The target is a DUF3558 domain-containing protein from Nocardia, and the sequence used here may be only one domain of it. DUF stands for "domain of unknown function". The binder is an antibody Fv, a heavy and a light variable domain. Both the structures and the outcomes on this page are computed, and no affinity measurement stands behind them.

Target sequence: MPDDVITKIGFDPSTRKRGSDMIAEYSFLTCDFWNSNDETLQLDSGNISLDEDKQKYAGKFQSLSINGRDAIQVPQKTEADECAIDMRTKSGYFGVDIIVHTQGQLAGLKPCDHIVEAATALEPTIGKDN

Starting antibody, heavy then light: VH: DVQLQESGPSLVKPSQTLSLTCSVTGDAVIFQVWSWIRKFPGNRLEYMGYVNPYGKTFYNPSLKSRISITRDTSKNQYYLDLNSVTTEDTATYYCANHTGTYWGQGTLVTVSA VL: DIVLTQSPATLSVTPGNSVSLSCRASQSIDNDLHWYQQKSHESPRLLIKAADQLLSGIPSRFSGSGSGTDFTLSINSVETEDFGMYFCQQYYTLPPTFGGGTKLEIK

Residues are numbered sequentially along each chain, not by an antibody scheme.

The site on the target combines a helical stretch at T7, K8 and I9, a loop at S36 and N37, and a second helical region from T102 to A107. The loop at G108 and L109 follows, then helix residues D113, H114 and E117. It is a mixed surface, with greasy patches at L106, A107 and L109 among polar side chains and exposed backbone.

In the starting model the heavy chain does most of the work. In CDR-H1, heavy F31 lies against target I9, G10 and H114, heavy Q32 hydrogen-bonds to target S36, and heavy V33 covers A107 and L109. In CDR-H2, the side chains of heavy Y50 and N52 hydrogen-bond to the target backbone at L106 and A107, while heavy P53 and Y54 cover L109. In CDR-H3, heavy H98 and T99 hydrogen-bond to the backbone of Q103 and S36. The light chain adds H34, Y91 and L94 around target T102, Q103 and L106.

Each design below is made from the parent sequence, meaning the best one so far.

## Design 1: heavy T99S, light D32Q

With heavy T99S and light D32Q together, the modelled interaction gets weaker, and the parent sequence stays as it is. Heavy T99, in CDR-H3, hydrogen-bonds to the backbone of target S36 and also touches N37 and Q103. Serine keeps the hydrogen bond but loses contact with N37 and Q103, probably because it lacks threonine's methyl group. In CDR-L1, light Q32 gains a contact with target T102, but light Y91 loses its own contact there.

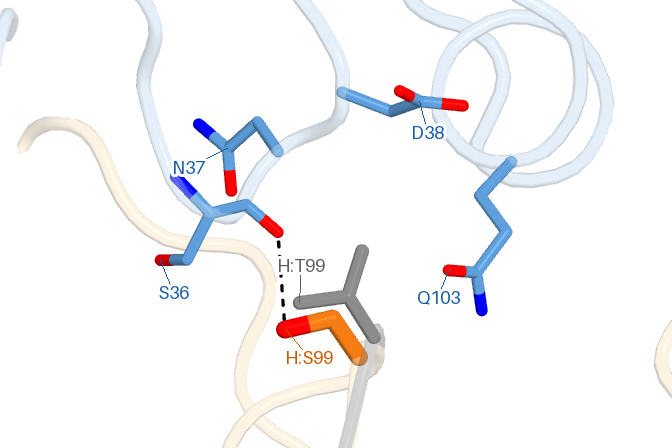
Heavy T99S near target S36, N37, D38 and Q103, with the old side chain in gray, the new one in orange and the target's residues in blue. In every panel, a dashed line is a polar contact in that particular model; the description keeps to bonds found in a majority of the models.

## Design 2: heavy Q32M, light D52S

The pair heavy Q32M and light D52S is predicted to improve binding, and both changes enter the parent sequence. This is not obvious from the changed residues. Heavy Q32, in CDR-H1, gives up its hydrogen bond to target S36, and methionine only grazes S36 and N37. Light residue 52, in CDR-L2, has no steady contact before or after. The gains are next door, where heavy D27 now meets target T7 and heavy F31 reaches K8. A better-seated CDR-H1 may be the reason, though the two changes are not separated.

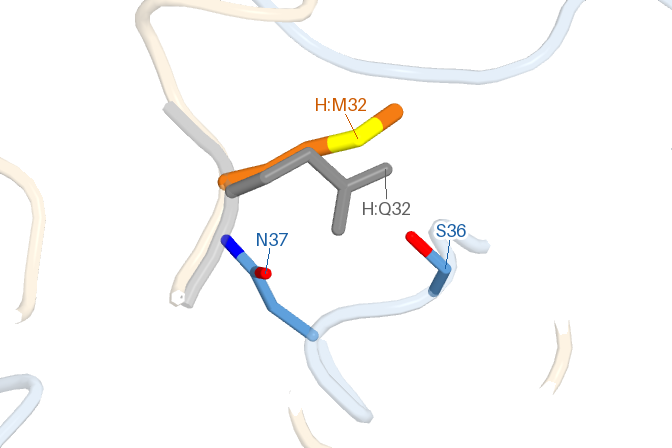
Heavy Q32M beside target S36 and N37.

## Design 3: heavy Y54F, light L94I

Heavy Y54F with light L94I leaves predicted binding about the same, so the parent sequence is kept. Heavy Y54, in CDR-H2, rests on target L109 and D113. Phenylalanine holds both contacts and adds H114. In CDR-L3, light I94 covers target L106 just as leucine does. The tyrosine's hydroxyl seems to matter little here, since the contact is made mostly by the aromatic ring.

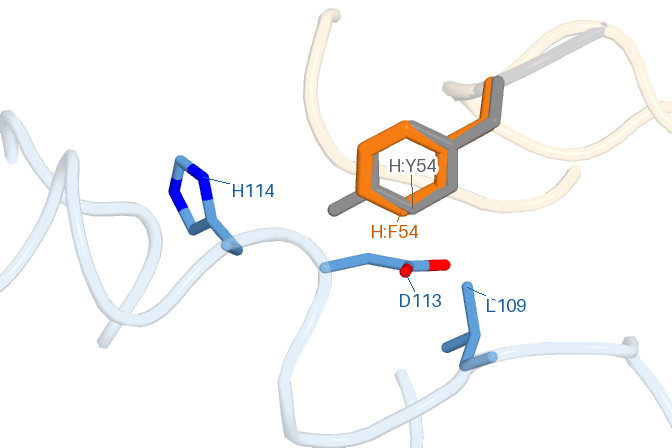
Heavy Y54F against target L109, D113 and H114.

## Design 4: heavy A28S, heavy Y54N, heavy T99D

This design combines heavy A28S, Y54N and T99D, and is disfavored by the calculation; the parent sequence does not change. Two of the three gain hydrogen bonds: heavy S28 to the backbone of target T7, and heavy N54 to D113 and H114. But N54 no longer covers L109, and heavy D99 keeps only a contact with S36, losing the backbone hydrogen bond there along with N37 and Q103. The new polar contacts probably do not repay those losses, though the model cannot say which change costs most.

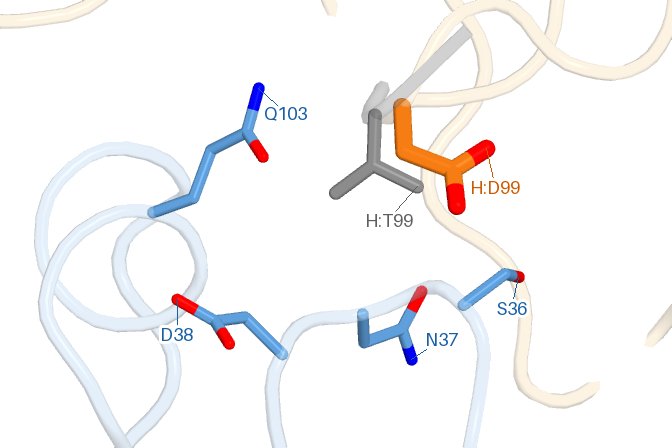
Heavy T99D near target S36, N37, D38 and Q103.

## Design 5: heavy T99D, heavy T101R

Heavy T99D returns, now with heavy T101R, and this design is predicted to bind worse than the parent sequence, which stays. Heavy D99 again loses the hydrogen bond to the S36 backbone and its contacts with target N37 and Q103. Heavy R101 swaps a light touch on S36 for an equally light one on target D12. Opposite charges could attract there, but so slight a contact probably offers little compensation. On the light chain, D32 takes over from H34 the hydrogen bond to target Q103.

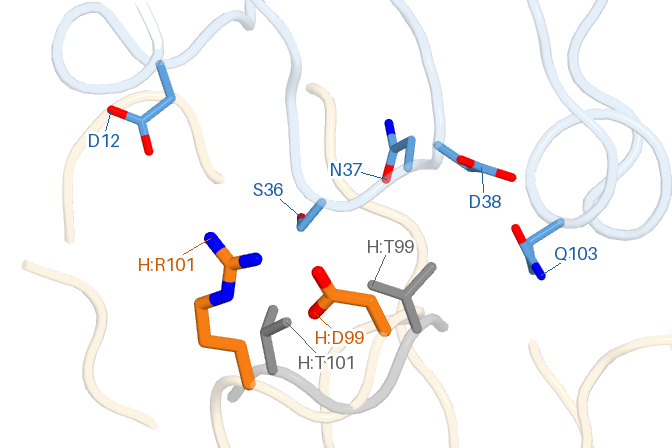
Heavy T99D and T101R with target D12, S36, N37, D38 and Q103.

## Design 6: heavy A28S, heavy N52L

Heavy A28S and heavy N52L together are predicted to impair binding severely, and the parent sequence stands. The model no longer places the antibody on the target with any confidence, so there are no new contacts to read. What is at stake is clear from the parent: heavy N52, in CDR-H2, hydrogen-bonds to the backbone of target A107 and rests on L109. Leucine's side chain cannot hydrogen-bond, which is a likely cause. Heavy A28S also appears in design 4, where the placement survives, so N52L is the stronger suspect.

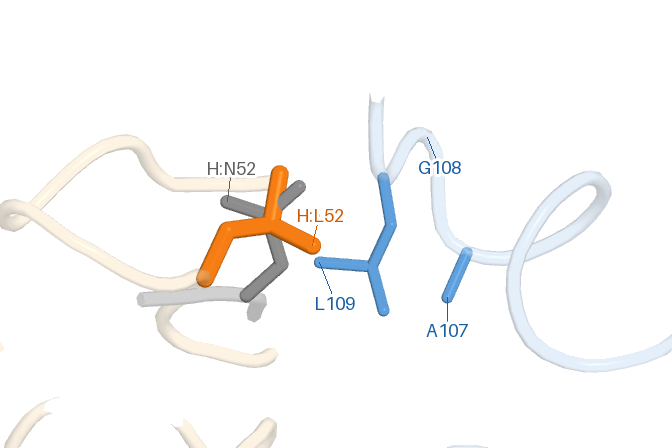
Heavy N52L at target A107, G108 and L109.

## Design 7: heavy Y50R, light T93S

With heavy Y50R and light T93S, the modelled interaction gets much weaker and the placement is again lost; neither change is kept. In the parent sequence heavy Y50, in CDR-H2, hydrogen-bonds to the backbone of target L106 and covers L106 and A107. Arginine brings a positive charge and no aromatic ring to this greasy patch, which probably suits it poorly. Light T93 only brushes L106, so its loss of a methyl group looks like the smaller change, but the two are not tested apart.

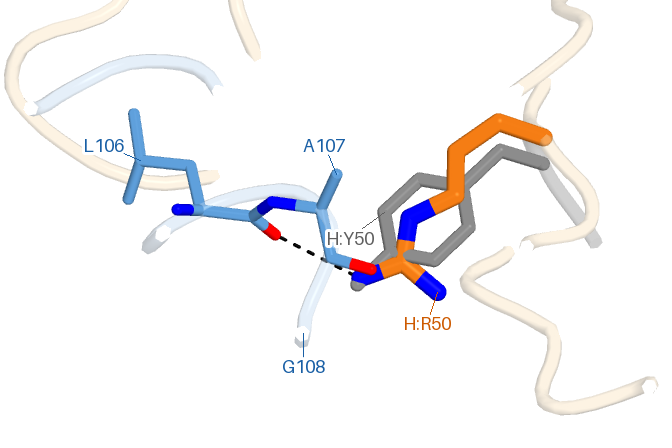
Heavy Y50R at target L106, A107 and G108.

## Design 8: heavy H98F, light N31K

Heavy H98F together with light N31K is favored by the calculation, and both join the parent sequence. Heavy H98, in CDR-H3, hydrogen-bonds to the backbone of target Q103 and lies against Q103 and A107. Phenylalanine gives up the hydrogen bond but spreads over Q103, L106 and A107. Its apolar ring probably suits L106 and A107 better than histidine does. Heavy N97 loses a hydrogen bond to target S36 along the way. Light residue 31, in CDR-L1, has no steady contact in either form, so any part it plays is not visible.

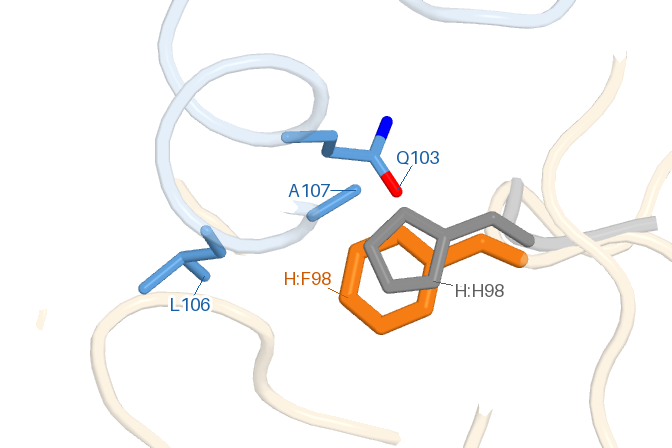
Heavy H98F over target Q103, L106 and A107.

## Design 9: heavy N52S, light L94R

Heavy N52S and light L94R give a design that is predicted to bind far worse, so the parent sequence is unchanged. No reliable placement comes out of the model. This is the second replacement of heavy N52, whose side chain holds the backbone of target A107. Serine is polar but shorter than asparagine, and may not reach. Light L94R, which sets a charge where leucine covers target L106, could also be to blame.

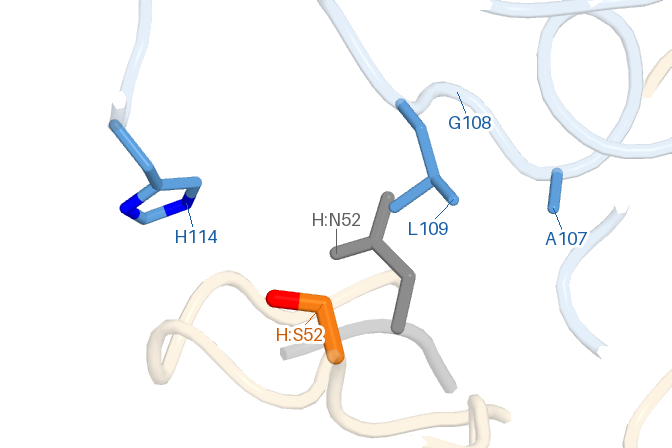
Heavy N52S near target A107, G108, L109 and H114.

## Design 10: heavy D27Q, heavy V33Y

Changing heavy D27Q and heavy V33Y is strongly disfavored by the calculation, and the parent sequence carries on. The antibody's position on the target becomes uncertain once more. Both residues belong to CDR-H1. Heavy D27 touches target T7, and heavy V33 fits against A107 and L109. Tyrosine is far bulkier than valine and may not fit in that space, although D27Q has not been ruled out as a contributor.

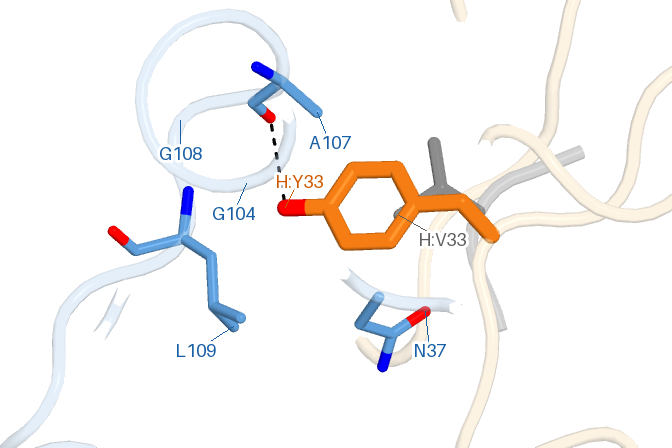
Heavy V33Y with target N37, G104, A107, G108 and L109.

## Design 11: heavy K56Y, heavy T101D, light L94P

For heavy K56Y, heavy T101D and light L94P together, the predicted loss of binding is large, and none of the three is kept. Here the placement holds, yet the contacts change little. Heavy K56, in CDR-H2, loses its contact with target G108 when it becomes tyrosine. Heavy D101 still grazes S36, light P94 still covers L106, and light H34 even gains contact with Q103. Nothing in these contacts accounts for so large a drop, and the three changes cannot be told apart.

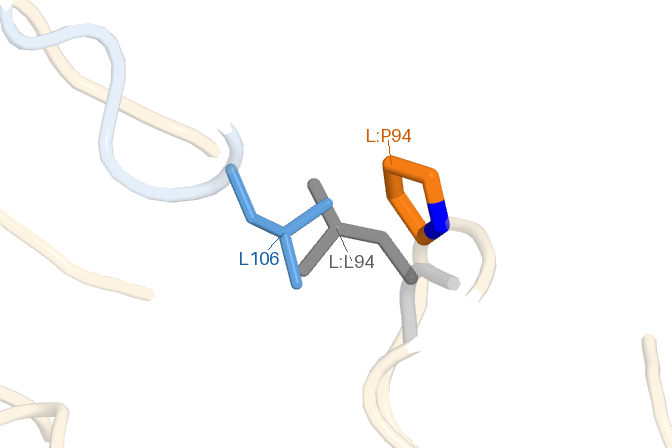
Light L94P at target L106.

## Design 12: heavy Y50L, heavy N97T, light Y91Q

The trio of heavy Y50L, heavy N97T and light Y91Q is predicted to impair binding, so the parent sequence remains. Heavy L50 touches only target A107, losing L106 and the hydrogen bond to its backbone, which leucine's side chain cannot make. That is a probable part of the cost. Heavy K56 also lets go of G108. Light Q91, in CDR-L3, hydrogen-bonds to target Q103 but no longer meets T102, while heavy T97 grazes S36 much as asparagine does.

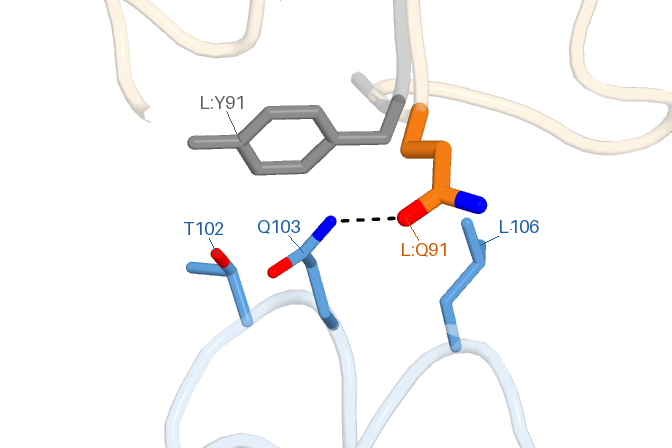
Light Y91Q near target T102, Q103 and L106.

## Design 13: heavy N97L, heavy Y102F

Heavy N97L and heavy Y102F, both in CDR-H3, are together predicted to bind much worse than the parent sequence, which is retained. Heavy L97 does gain a firmer contact with target S36, while F102 loses its light touch there. The damage shows in the neighbors: heavy T99 loses its hydrogen bond to the S36 backbone and its contact with N37, and heavy V33 loses L109. An apolar leucine facing a polar serine is probably a poor exchange for these.

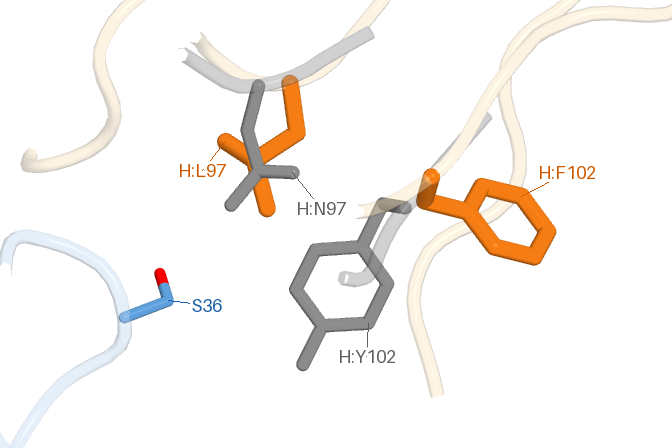
Heavy N97L and Y102F at target S36.

## Design 14: heavy F31W, light D32K, light P96L

Heavy F31W, light D32K and light P96L make a design whose modelled interaction gets stronger, and all three changes pass into the parent sequence. Heavy W31, in CDR-H1, leaves target I9 but keeps G10 and H114, adds E117, and hydrogen-bonds to the backbone of K8. Its own backbone still bonds to N37. Tryptophan is larger than phenylalanine and its ring can hydrogen-bond, which probably helps. Light K32 gains a fuller contact with target T102, and light L96 now grazes L106. The share of each change is unknown.

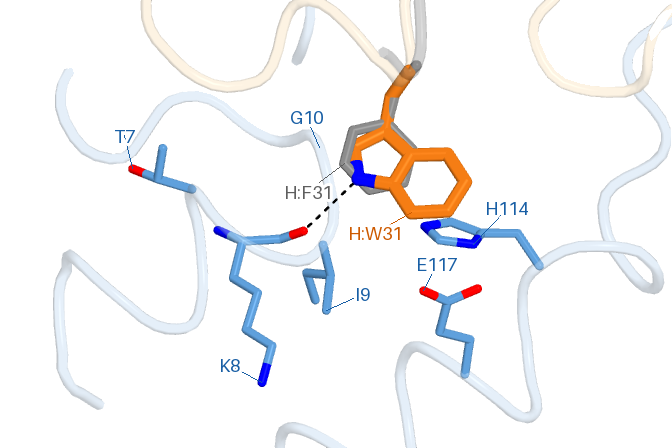
Heavy F31W among target T7, K8, I9, G10, H114 and E117.

## Design 15: heavy Y54H, heavy T101L

With heavy Y54H and heavy T101L, the calculation finds no real difference, so the parent sequence is not replaced. Heavy H54 keeps its contact with target D113 but loses L109. Heavy L101 rests more firmly on S36, while heavy A28 drops away from T7. Small gains and losses probably cancel out.

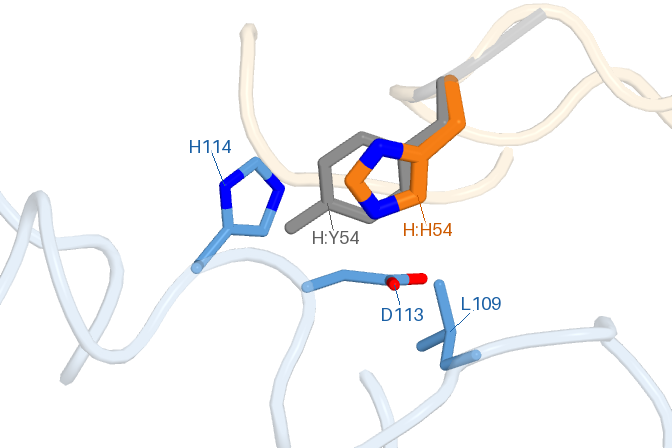
Heavy Y54H near target L109, D113 and H114.

## The final sequence

The overall best is design 14, which is predicted to bind far better than the starting antibody. It carries heavy F31W, Q32M and H98F, and light N31K, D32K, D52S and P96L.

Final antibody, heavy then light: VH: DVQLQESGPSLVKPSQTLSLTCSVTGDAVIWMVWSWIRKFPGNRLEYMGYVNPYGKTFYNPSLKSRISITRDTSKNQYYLDLNSVTTEDTATYYCANFTGTYWGQGTLVTVSA VL: DIVLTQSPATLSVTPGNSVSLSCRASQSIDKKLHWYQQKSHESPRLLIKAASQLLSGIPSRFSGSGSGTDFTLSINSVETEDFGMYFCQQYYTLPLTFGGGTKLEIK

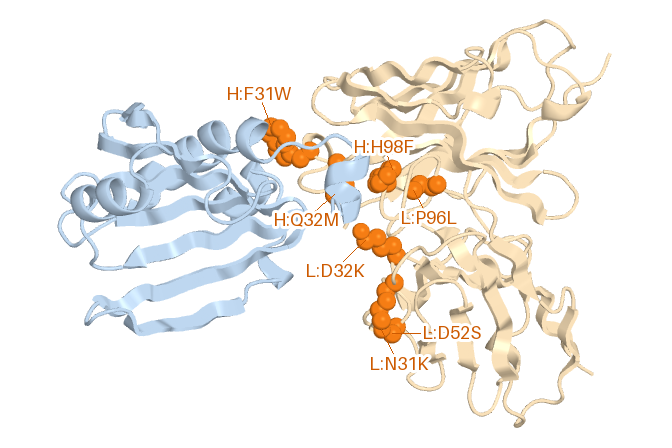
The whole final complex, with the target in pale blue, the antibody in pale orange and the side chains that differ from the start as orange spheres.

## What this target wants from a binder

The predictions favor a heavy chain that pairs apolar cover with side chains able to hydrogen-bond to the target's backbone. In CDR-H2, heavy N52 is best left alone: both replacements, leucine and serine, come with a lost placement, though never as single changes. Heavy Y50 should probably stay an aromatic that can hydrogen-bond, since arginine and leucine both appear in weaker designs. Heavy 54 is more forgiving, and phenylalanine or histidine serves about as well as tyrosine.

In CDR-H3, position 98 favors an apolar aromatic over target L106 and A107. Heavy T99 is worth keeping, because serine and aspartate both lose contacts with N37 and Q103. In CDR-H1, a large aromatic at 31 that can reach the K8 backbone looks favorable, and a compact apolar residue at 33 looks safer than a bulky one.

The light chain plays a supporting part around T102, Q103 and L106. Position 94 tolerates leucine or isoleucine, while arginine and proline occur only in much weaker designs. Lysine at light 32 is promising but untested alone.

Above all, avoid trading a hydrogen bond to the target's backbone for a new contact elsewhere unless the new side chain clearly covers more of the apolar surface, as heavy F98 does.